Target, an EIIA 1 protein of the phosphoenolpyruvate-dependent sugar phosphotransferase system from Schaalia georgiae (possibly a single domain): MSPAVRSPLPGEAAALDSVDDPVFAGGVVGPGLALRPPTGRRLDVLAPVTGTIVKTTPHAFVVRADDGAAVLVHLGIDTVALRGQGFEAVARQGERVDAGQVVCRWDPSGALDSGLDVVSPVVVLEPVGAAIEPAIPVPSAVGAGDALFTII

Starting design, a 63-residue helical minibinder: SAQKKRLKTLQSNKQGAAMSPEEKKEMFDKARALLKEHGMGTKKAMEAIDKLEKLVEEADKAQ

Predicted starting complex, target first:
């Protein structure tokens, strides 16, 4: 079974090719969608699939779904430069999580103050061969935990 | 085809202008680094990016 990838953030879902970063926009690391979150508060960032957290950094995490798909949630663009400021880890690398479980918390204001874009790619890490189908019109508003896309 | 659309996206920036060879190399190098940073820098993934980079180069020559 291939359950839906759930939105890790509230906000506006947008096409991945609208991201102003060619690595994401070009689908070089895989297909997906992007989320533009609200910026006036600290956000709970949710696991997009049930599975195991195989990698975390302060600004990004990868969950490997039980069916083997690896889904990256990358919070903002070039946000590695923040060196963890604005991010709070909640789940740990190696931990099993359910879709919708809080993995980290993020205050996007620091990224904005540093001139960084807060758009956040949600990508299936499969450089060739993967496809996705949006579960919603794109662009449109989504809530955290809503169905975002399926892997096909 | 979906691959043809993907290659066209990779040949130009968001504004539709052609990327230079240097800009394309930088893009693919950043993608490799991103995968490695997130624990996904496997041999298979690196080969997939190399293959995609070659496809983009071939698409550029076919213009």
């Amino acid at each position: 079974m291939s359950p839906a990838v759930r939105s890790p953030l509230p906000g506006e879902a947008a096409a991945l090719d609208s991201v102003d970063d060619p690595v994401f926009a070009g689908g070089v690391v895989g297909p997906g969608l992007a989320l533009r979150p609200p910026t006036g508060r600290r956000l709970d960032v949710l696991a997009p699939v049930t599975g195991t957290i195989v990698k975390t950094t302060p600004h990004a995490f990868v969950v490997r779904a039980d069916d083997g798909a690896a889904v990256l949630v990358h919070l903002g663009i070039d946000t590695v430069a923040l060196r963890g400021q604005g991010f709070e880890a909640v789940a740990r690398q190696g931990e099993r999580v359910d879709a919708g479980q809080v993995v980290c918390r993020w205050d996007p204001s620091g990224a904005l103050d540093s001139g960084l874009d807060v758009v956040s790619p949600v990508v299936v890490l499969e450089p060739v061969g993967a496809a996705i189908e949006p579960a919603i019109p794109v662009p449109s508003a989504v809530g955290a935990g809503d169905a975002l896309f399926t892997i096909i | 085809s979906a691959q043809k659309k993907r290659l066209k996206t990779l040949q130009s920036n968001k504004q539709g202008a052609a990327m230079s060879p240097e800009e394309k190399k930088e893009m693919f190098d950043k993608a490799r680094a991103l995968l490695k940073e997130h624990g996904m820098g496997t041999k298979k993934a690196m080969e997939a990016i190399d293959k995609l980079e070659k496809l983009v180069e071939e698409a550029d020559k076919a213009q």

The site was a largely nonpolar surface, comprising the target's stretch from P22 to V29 and a strand patch including A60, V62, L72 and L125, with acidic residues along one edge. The binder's helix 3 lay across it, presenting M27, F28, A31, L34, L35 and H38. From helix 1, binder R6 hydrogen-bonded to the target backbone.

All structures and outcomes here were computed, with effects judged by a model's score for the interface, and none was tested experimentally. Each round applied two binder mutations to the running best and was compared with it.

## Round 1: T9I/K44E

T9I/K44E was predicted to bind more tightly and became the running best. In helix 1, T9 had only grazed target A25 and G26, whereas isoleucine settled against G26. Glycine leaves its backbone exposed, offering a flat surface that a larger nonpolar side chain can cover. Position 44 in helix 4 had no lasting contact with either charge. I9 was thus the more visible explanation, though the two mutations were not separated.

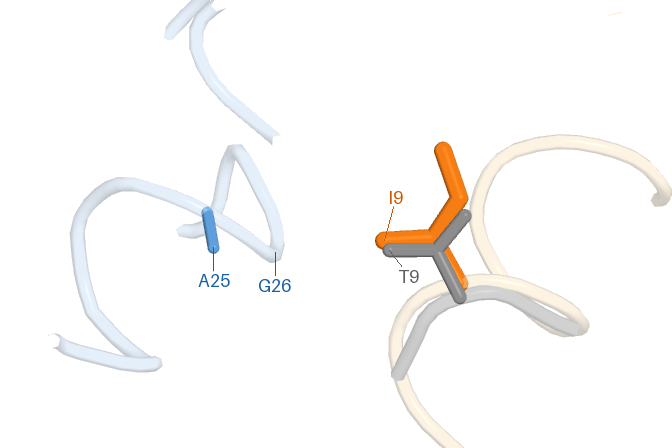
T9I beside target A25 and G26, with the old side chain in gray, the new one in orange and target residues in blue. Here and below, any dashes link polar atoms that lie close in one sampled model; a bond that most other predictions lack is treated as absent in the text.

## Round 2: K14L/A31P

K14L/A31P brought a large predicted loss and was discarded. The model could no longer place the binder reliably. K14 in helix 2 had no stable contact in the running best, but A31 in helix 3 rested on target V23 and V28. Proline lacks the backbone NH needed within a helix, so it may have distorted the main contact surface.

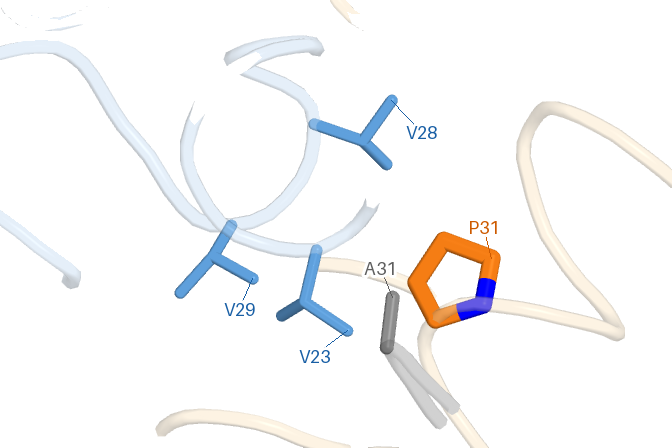
A31P with target V23, V28 and V29.

## Round 3: S12K/E26K

S12K/E26K was superior by the score, and both mutations were carried forward. Neither position, in helices 1 and 3 respectively, touched the target consistently before or after, so contacts did not explain the gain. Added positive charge might have suited the site's acidic edge.

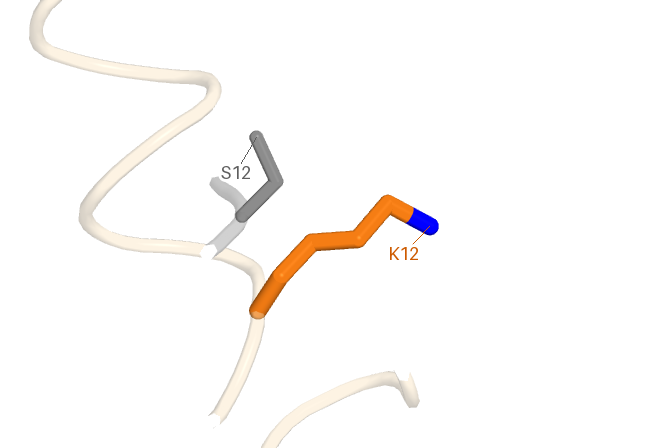
S12K, with no target residue near enough to be drawn.

## Round 4: K5Y/I9V

K5Y/I9V was predicted to bind more weakly and was dropped. In helix 1, K5 had formed a salt bridge with target D17, which tyrosine reduced to a hydrogen bond. Valine still met target A25 and G26, but with one carbon fewer than isoleucine, and binder R6 lost its nonpolar contact with G26. Either the missing charge or the thinner packing could have been responsible.

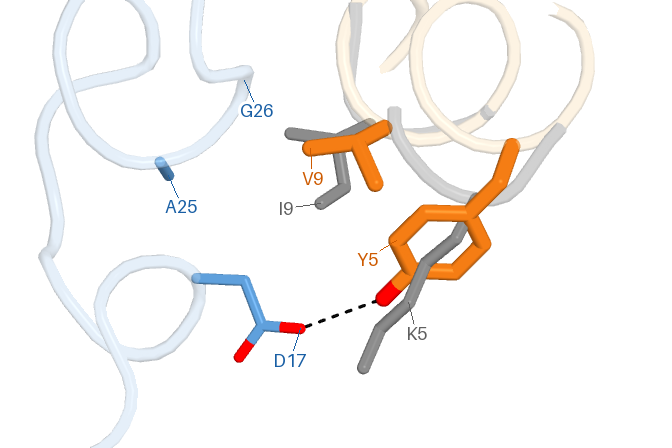
K5Y and I9V with target D17, A25 and G26.

## Round 5: L34A/L52M

L34A/L52M was far inferior by the score and was rejected, with no dependable binding arrangement emerging. L34 in helix 3 had leaned on target F24, and L52 in helix 4 on target V28. Alanine would struggle to reach the phenylalanine ring, while methionine is more flexible than leucine. Two hydrophobic supports may have been disturbed together.

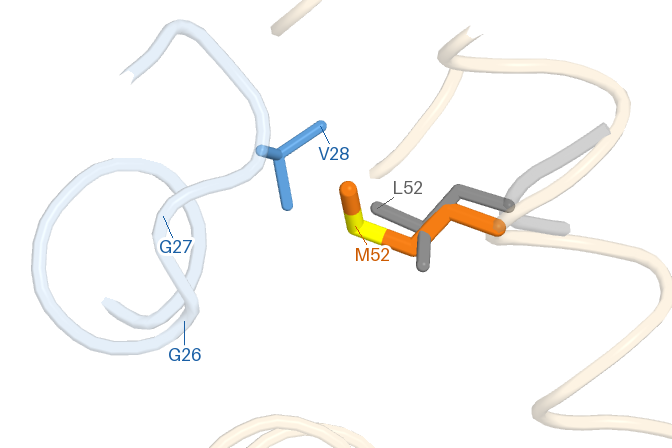
L52M near target G26, G27 and V28.

## Round 6: K30Y/H38N

K30Y/H38N left predicted binding essentially unchanged, and the running best stayed. Both positions lay in helix 3. Tyrosine kept K30's contact with target V23 but gave up salt bridges to target D21 and D78. H38 had touched target K55, A60, V62 and L72, whereas N38 met V62 and L125 and hydrogen-bonded through its backbone to R64. Binder N13 and Q15 gained hydrogen bonds to the target backbone as K5 and R6 lost contacts, so the changes may have cancelled.

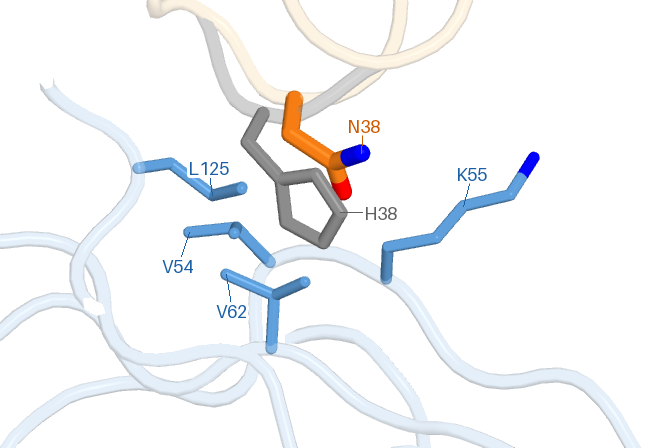
H38N with target V54, K55, V62 and L125, the old binder overlaid on the new pose.

## Round 7: R6Y/L34W

R6Y/L34W was predicted to bind much more weakly and was set aside. Its placement was too uncertain to assign contacts. R6 had hydrogen-bonded to the backbone of target G26 and G27, a job suited to arginine's reach and multiple donors. Tryptophan may also have been too bulky for the space L34 occupied beside target F24.

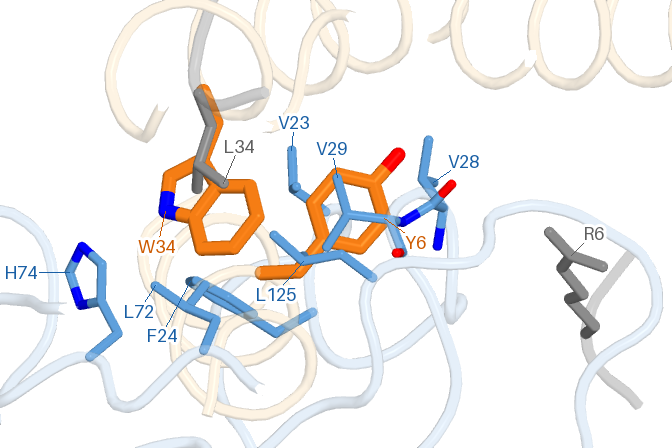
R6Y and L34W overlaid on the earlier pose, with target V23, F24, V28, V29, L72, H74 and L125.

## Round 8: G16V/E37F

G16V/E37F produced a large predicted gain and became the running best. In helix 3, E37 had touched target T57, and phenylalanine kept that contact while also reaching V80. An aromatic ring can cover such a surface without the cost of burying a charge. In helix 2, V16 brushed target P22 and G26, where glycine had made no steady contact.

The pose also shifted. Binder R6 now hydrogen-bonded to the backbone of target V28 and lost G26, while binder N13 bonded to the backbone of A25 and lay against G26. The salt bridge from binder K5 to target D17 disappeared. The gain belonged to the pair and may have reflected this whole rearrangement.

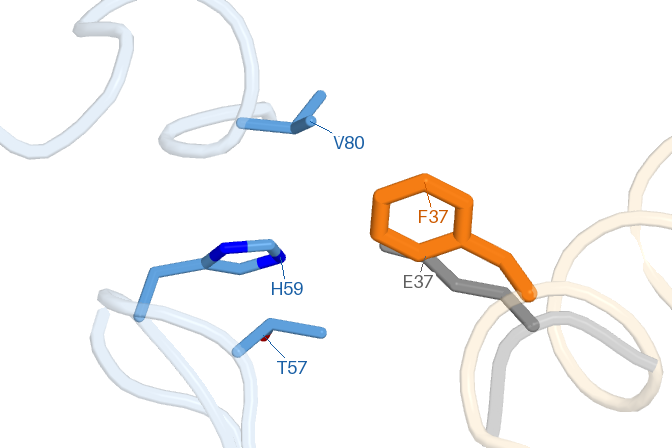
E37F with target T57, H59 and V80.

## Round 9: Q15E/H38Y

Q15E/H38Y was inferior by the score and was not kept. Q15 in helix 2 had hydrogen-bonded to the backbone of target V19 and rested against D20. Glutamate touched target P22 but lost that bond and put a negative charge near D20. Y38 exchanged histidine's contact with target H59 for K55, V62, L72 and L125, while binder N13 lost its bond to target A25. Repulsion and lost hydrogen bonds plausibly outweighed the broader packing.

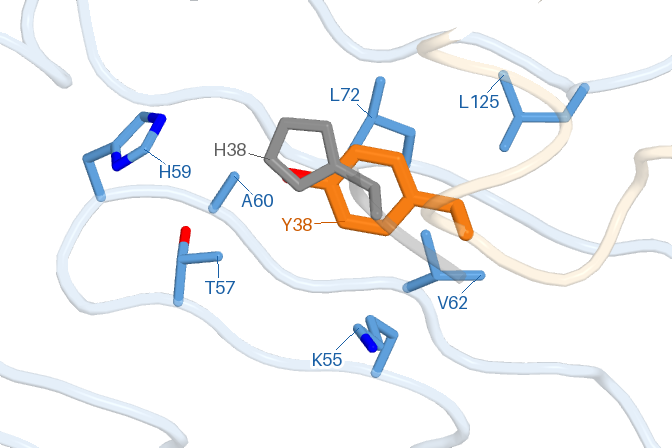
H38Y with target K55, T57, H59, A60, V62, L72 and L125.

## Round 10: N13A/Q15P

N13A/Q15P gave a predicted loss, leaving the running best in place. Alanine at loop position 13 still touched target A25, but lost the hydrogen bond to its backbone and the contact with G26. P15 lay against target P22 and A25 without glutamine's bond to V19. Nonpolar contacts apparently did not replace what the two amide side chains had supplied.

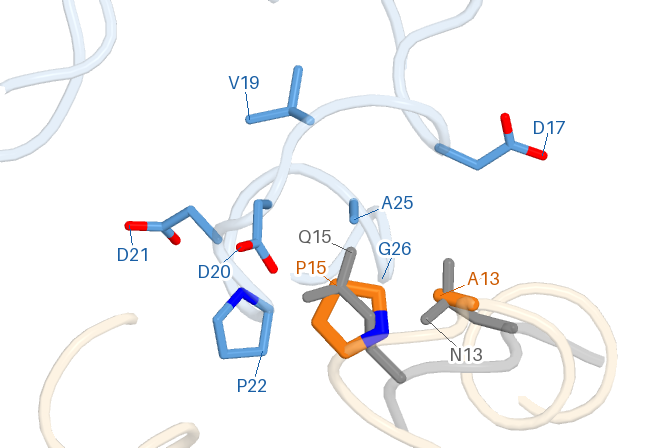
N13A and Q15P with target D17, V19, D20, D21, P22, A25 and G26.

## Round 11: R6L/M19I

R6L/M19I was predicted to bind far more weakly and was discarded. Leucine could not reproduce R6's hydrogen bond to target V28 and only skimmed G26, G27 and P127. At loop position 19, methionine had reached target P22, but the shorter, branched isoleucine found no stable partner. Both positions thus lost their hold, and new contacts from binder F37, H38 and A45 did not appear to compensate.

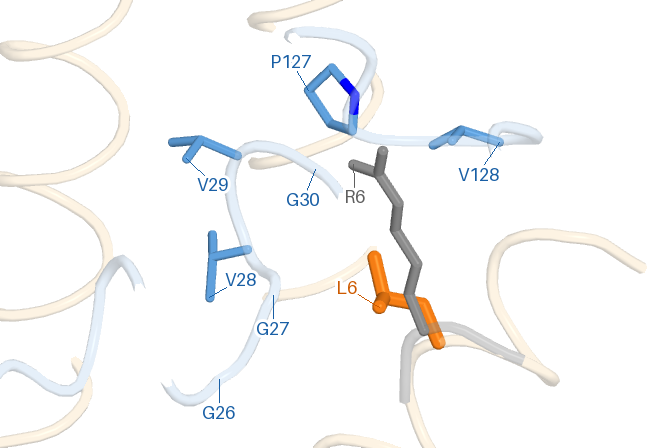
R6L beside the target's G26 to G30 stretch, P127 and V128.

## Round 12: R6I/N13Y

R6I/N13Y led to a large predicted loss and was rejected. I6 made no lasting contact, and Y13 only glanced off target G26, G27 and P127. The hydrogen bonds to the backbone of target V28 and A25 were both gone, and binder Q15 switched its bond from target V19 to D17. This edge of the site seemed to favor well-placed polar groups over hydrophobic bulk.

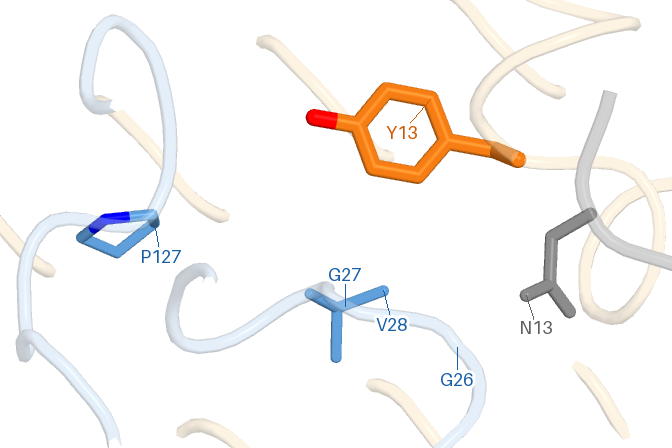
N13Y with target G26, G27, V28 and P127, the old binder overlaid on the new pose.

## Round 13: R6L/A31G

R6L/A31G was predicted to bind more weakly and was dropped. L6 again lacked the bond to target V28. Glycine removed the methyl group that A31 had set against target V23 and V28, leaving only faint contact, and it also tends to destabilize helices. The loss was smaller than with R6L/M19I, hinting that M19I was the costlier partner, although R6L was never tested alone.

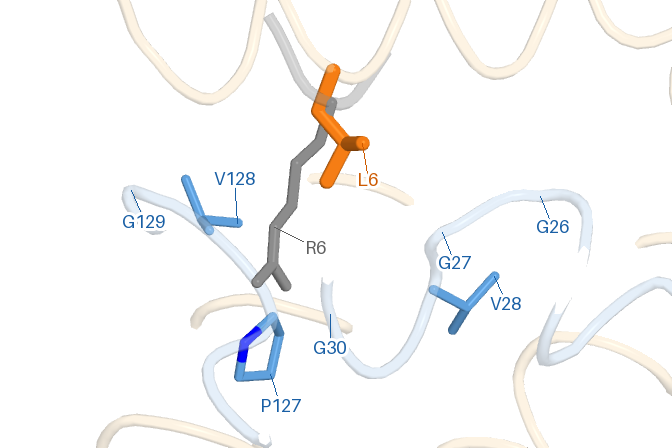
R6L with target G26, G27, V28, G30, P127, V128 and G129.

## Round 14: L35R/H38M

L35R/H38M came out about level by the score and was not adopted. L35 in helix 3 had nestled against target V29 and L125. Arginine kept the L125 contact, as its long nonpolar stem allows, and hydrogen-bonded to the backbone of both residues. M38 left target H59 and spread over K55, T57, A60, F61, V62 and L72. However, binder R6 lost its bond to target V28 and A31 lost target V23, which may have offset the additions.

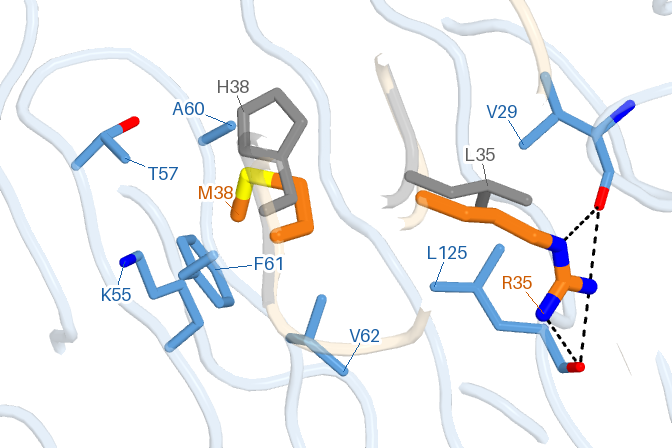
L35R and H38M with target V29, K55, T57, A60, F61, V62 and L125.

## Round 15: L34I/L35V

L34I/L35V was far inferior by the score and was set aside, conservative as it looked. I34 still met target F24, but V35 lost L125 and hardly reached V29. Binder M40 also lost target L125 and E126. Position 35 probably needed length, which leucine and arginine both provided. Two adjacent beta-branched residues may also have strained helix 3.

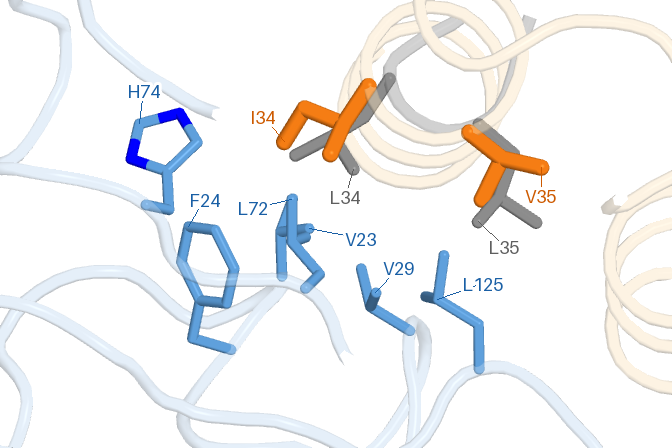
L34I and L35V with target V23, F24, V29, L72, H74 and L125.

## Round 16: A2L/L52W

A2L/L52W brought a predicted loss and was not kept. Near the start of helix 1, leucine made firmer contact with target G129 than alanine had. Position 52 had no steady target contact in this pose with either side chain. These local changes did not explain the result, though binder R6 lost its bond to target V28 and N13 lost its contact with target G26.

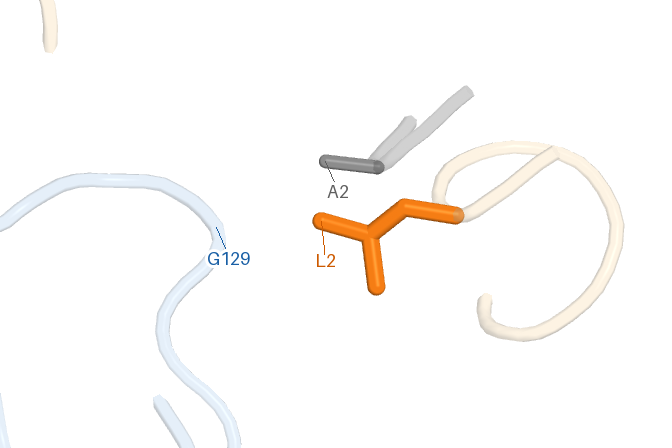
A2L next to target G129.

## Round 17: A31F/F37Y

A31F/F37Y was predicted to bind much more weakly and was rejected. F31 touched target V28 and V29 instead of V23 and V28, and binder L35 lost V29, suggesting that the ring crowded its neighbor. Y37, with its added hydroxyl, kept target V80 but lost T57. Either change could have unsettled helix 3.

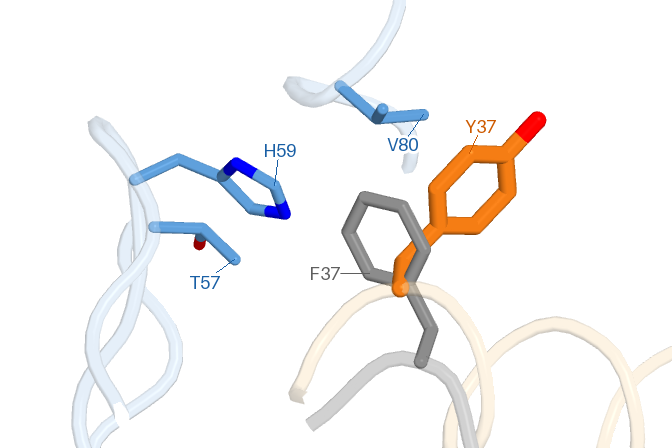
F37Y with target T57, H59 and V80.

## Round 18: M27E/A31M

M27E/A31M caused a large predicted loss and was discarded, as the model found no convincing way to dock it. M27 in helix 3 had covered target P22, V23 and V28. Glutamate would put a charge on that nonpolar patch, near target D21, while methionine at 31 would need more room than alanine. Every replacement of A31 had accompanied a loss, consistent with a snug fit, though each came with a second mutation.

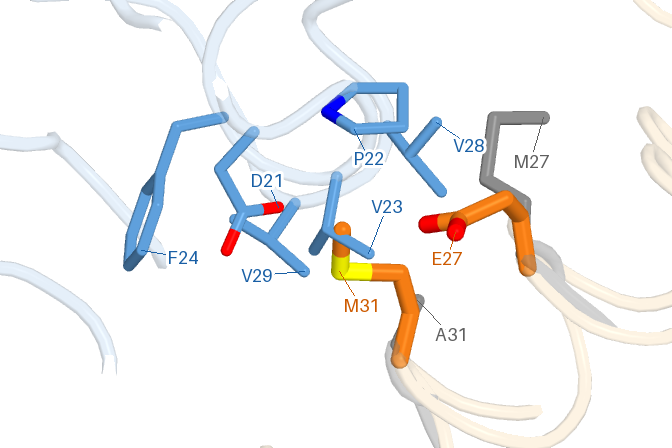
M27E and A31M overlaid on the earlier pose, with target D21, P22, V23, F24, V28 and V29.

## The overall best and what the target wants

The best design came from round 8 and carried T9I/S12K/G16V/E26K/E37F/K44E. Its interface was modelled with confidence, and it was predicted to bind far more tightly than the starting design.

Final design: SAQKKRLKILQKNKQVAAMSPEEKKKMFDKARALLKFHGMGTKEAMEAIDKLEKLVEEADKAQ

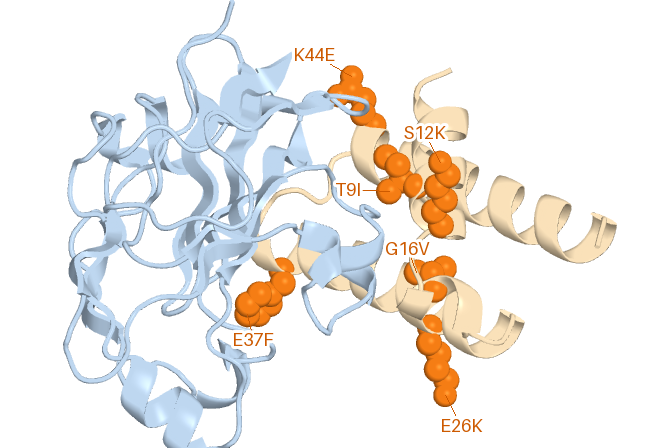
The final complex, with the target in pale blue, the binder in pale orange and side chains that differ from the start as orange spheres.

The predictions favored a closely fitted hydrophobic face on binder helix 3. That meant M27 and F28 over the target's P22, V23 and V28 patch, a small alanine at 31, and leucine at 34 against target F24. Position 35 suited a side chain long enough to reach target V29 and L125, and position 37 a phenylalanine spanning target T57 and V80. Position 38 appeared more tolerant, with no clear advantage from extra contacts. In the binder's loops, M19 covered target P22 and M40 covered target V62, A70, L125 and E126.

At the edge, the predictions favored hydrogen-bond donors directed at the target backbone, namely binder R6 to V28, N13 to A25 and Q15 to V19. They disfavored replacing these with nonpolar or aromatic residues, placing acids near target D20 and D21, changing the size of binder residues 31 and 34, and putting proline or glycine in helix 3. Because mutations always came in pairs, these preferences remained inferences about individual positions.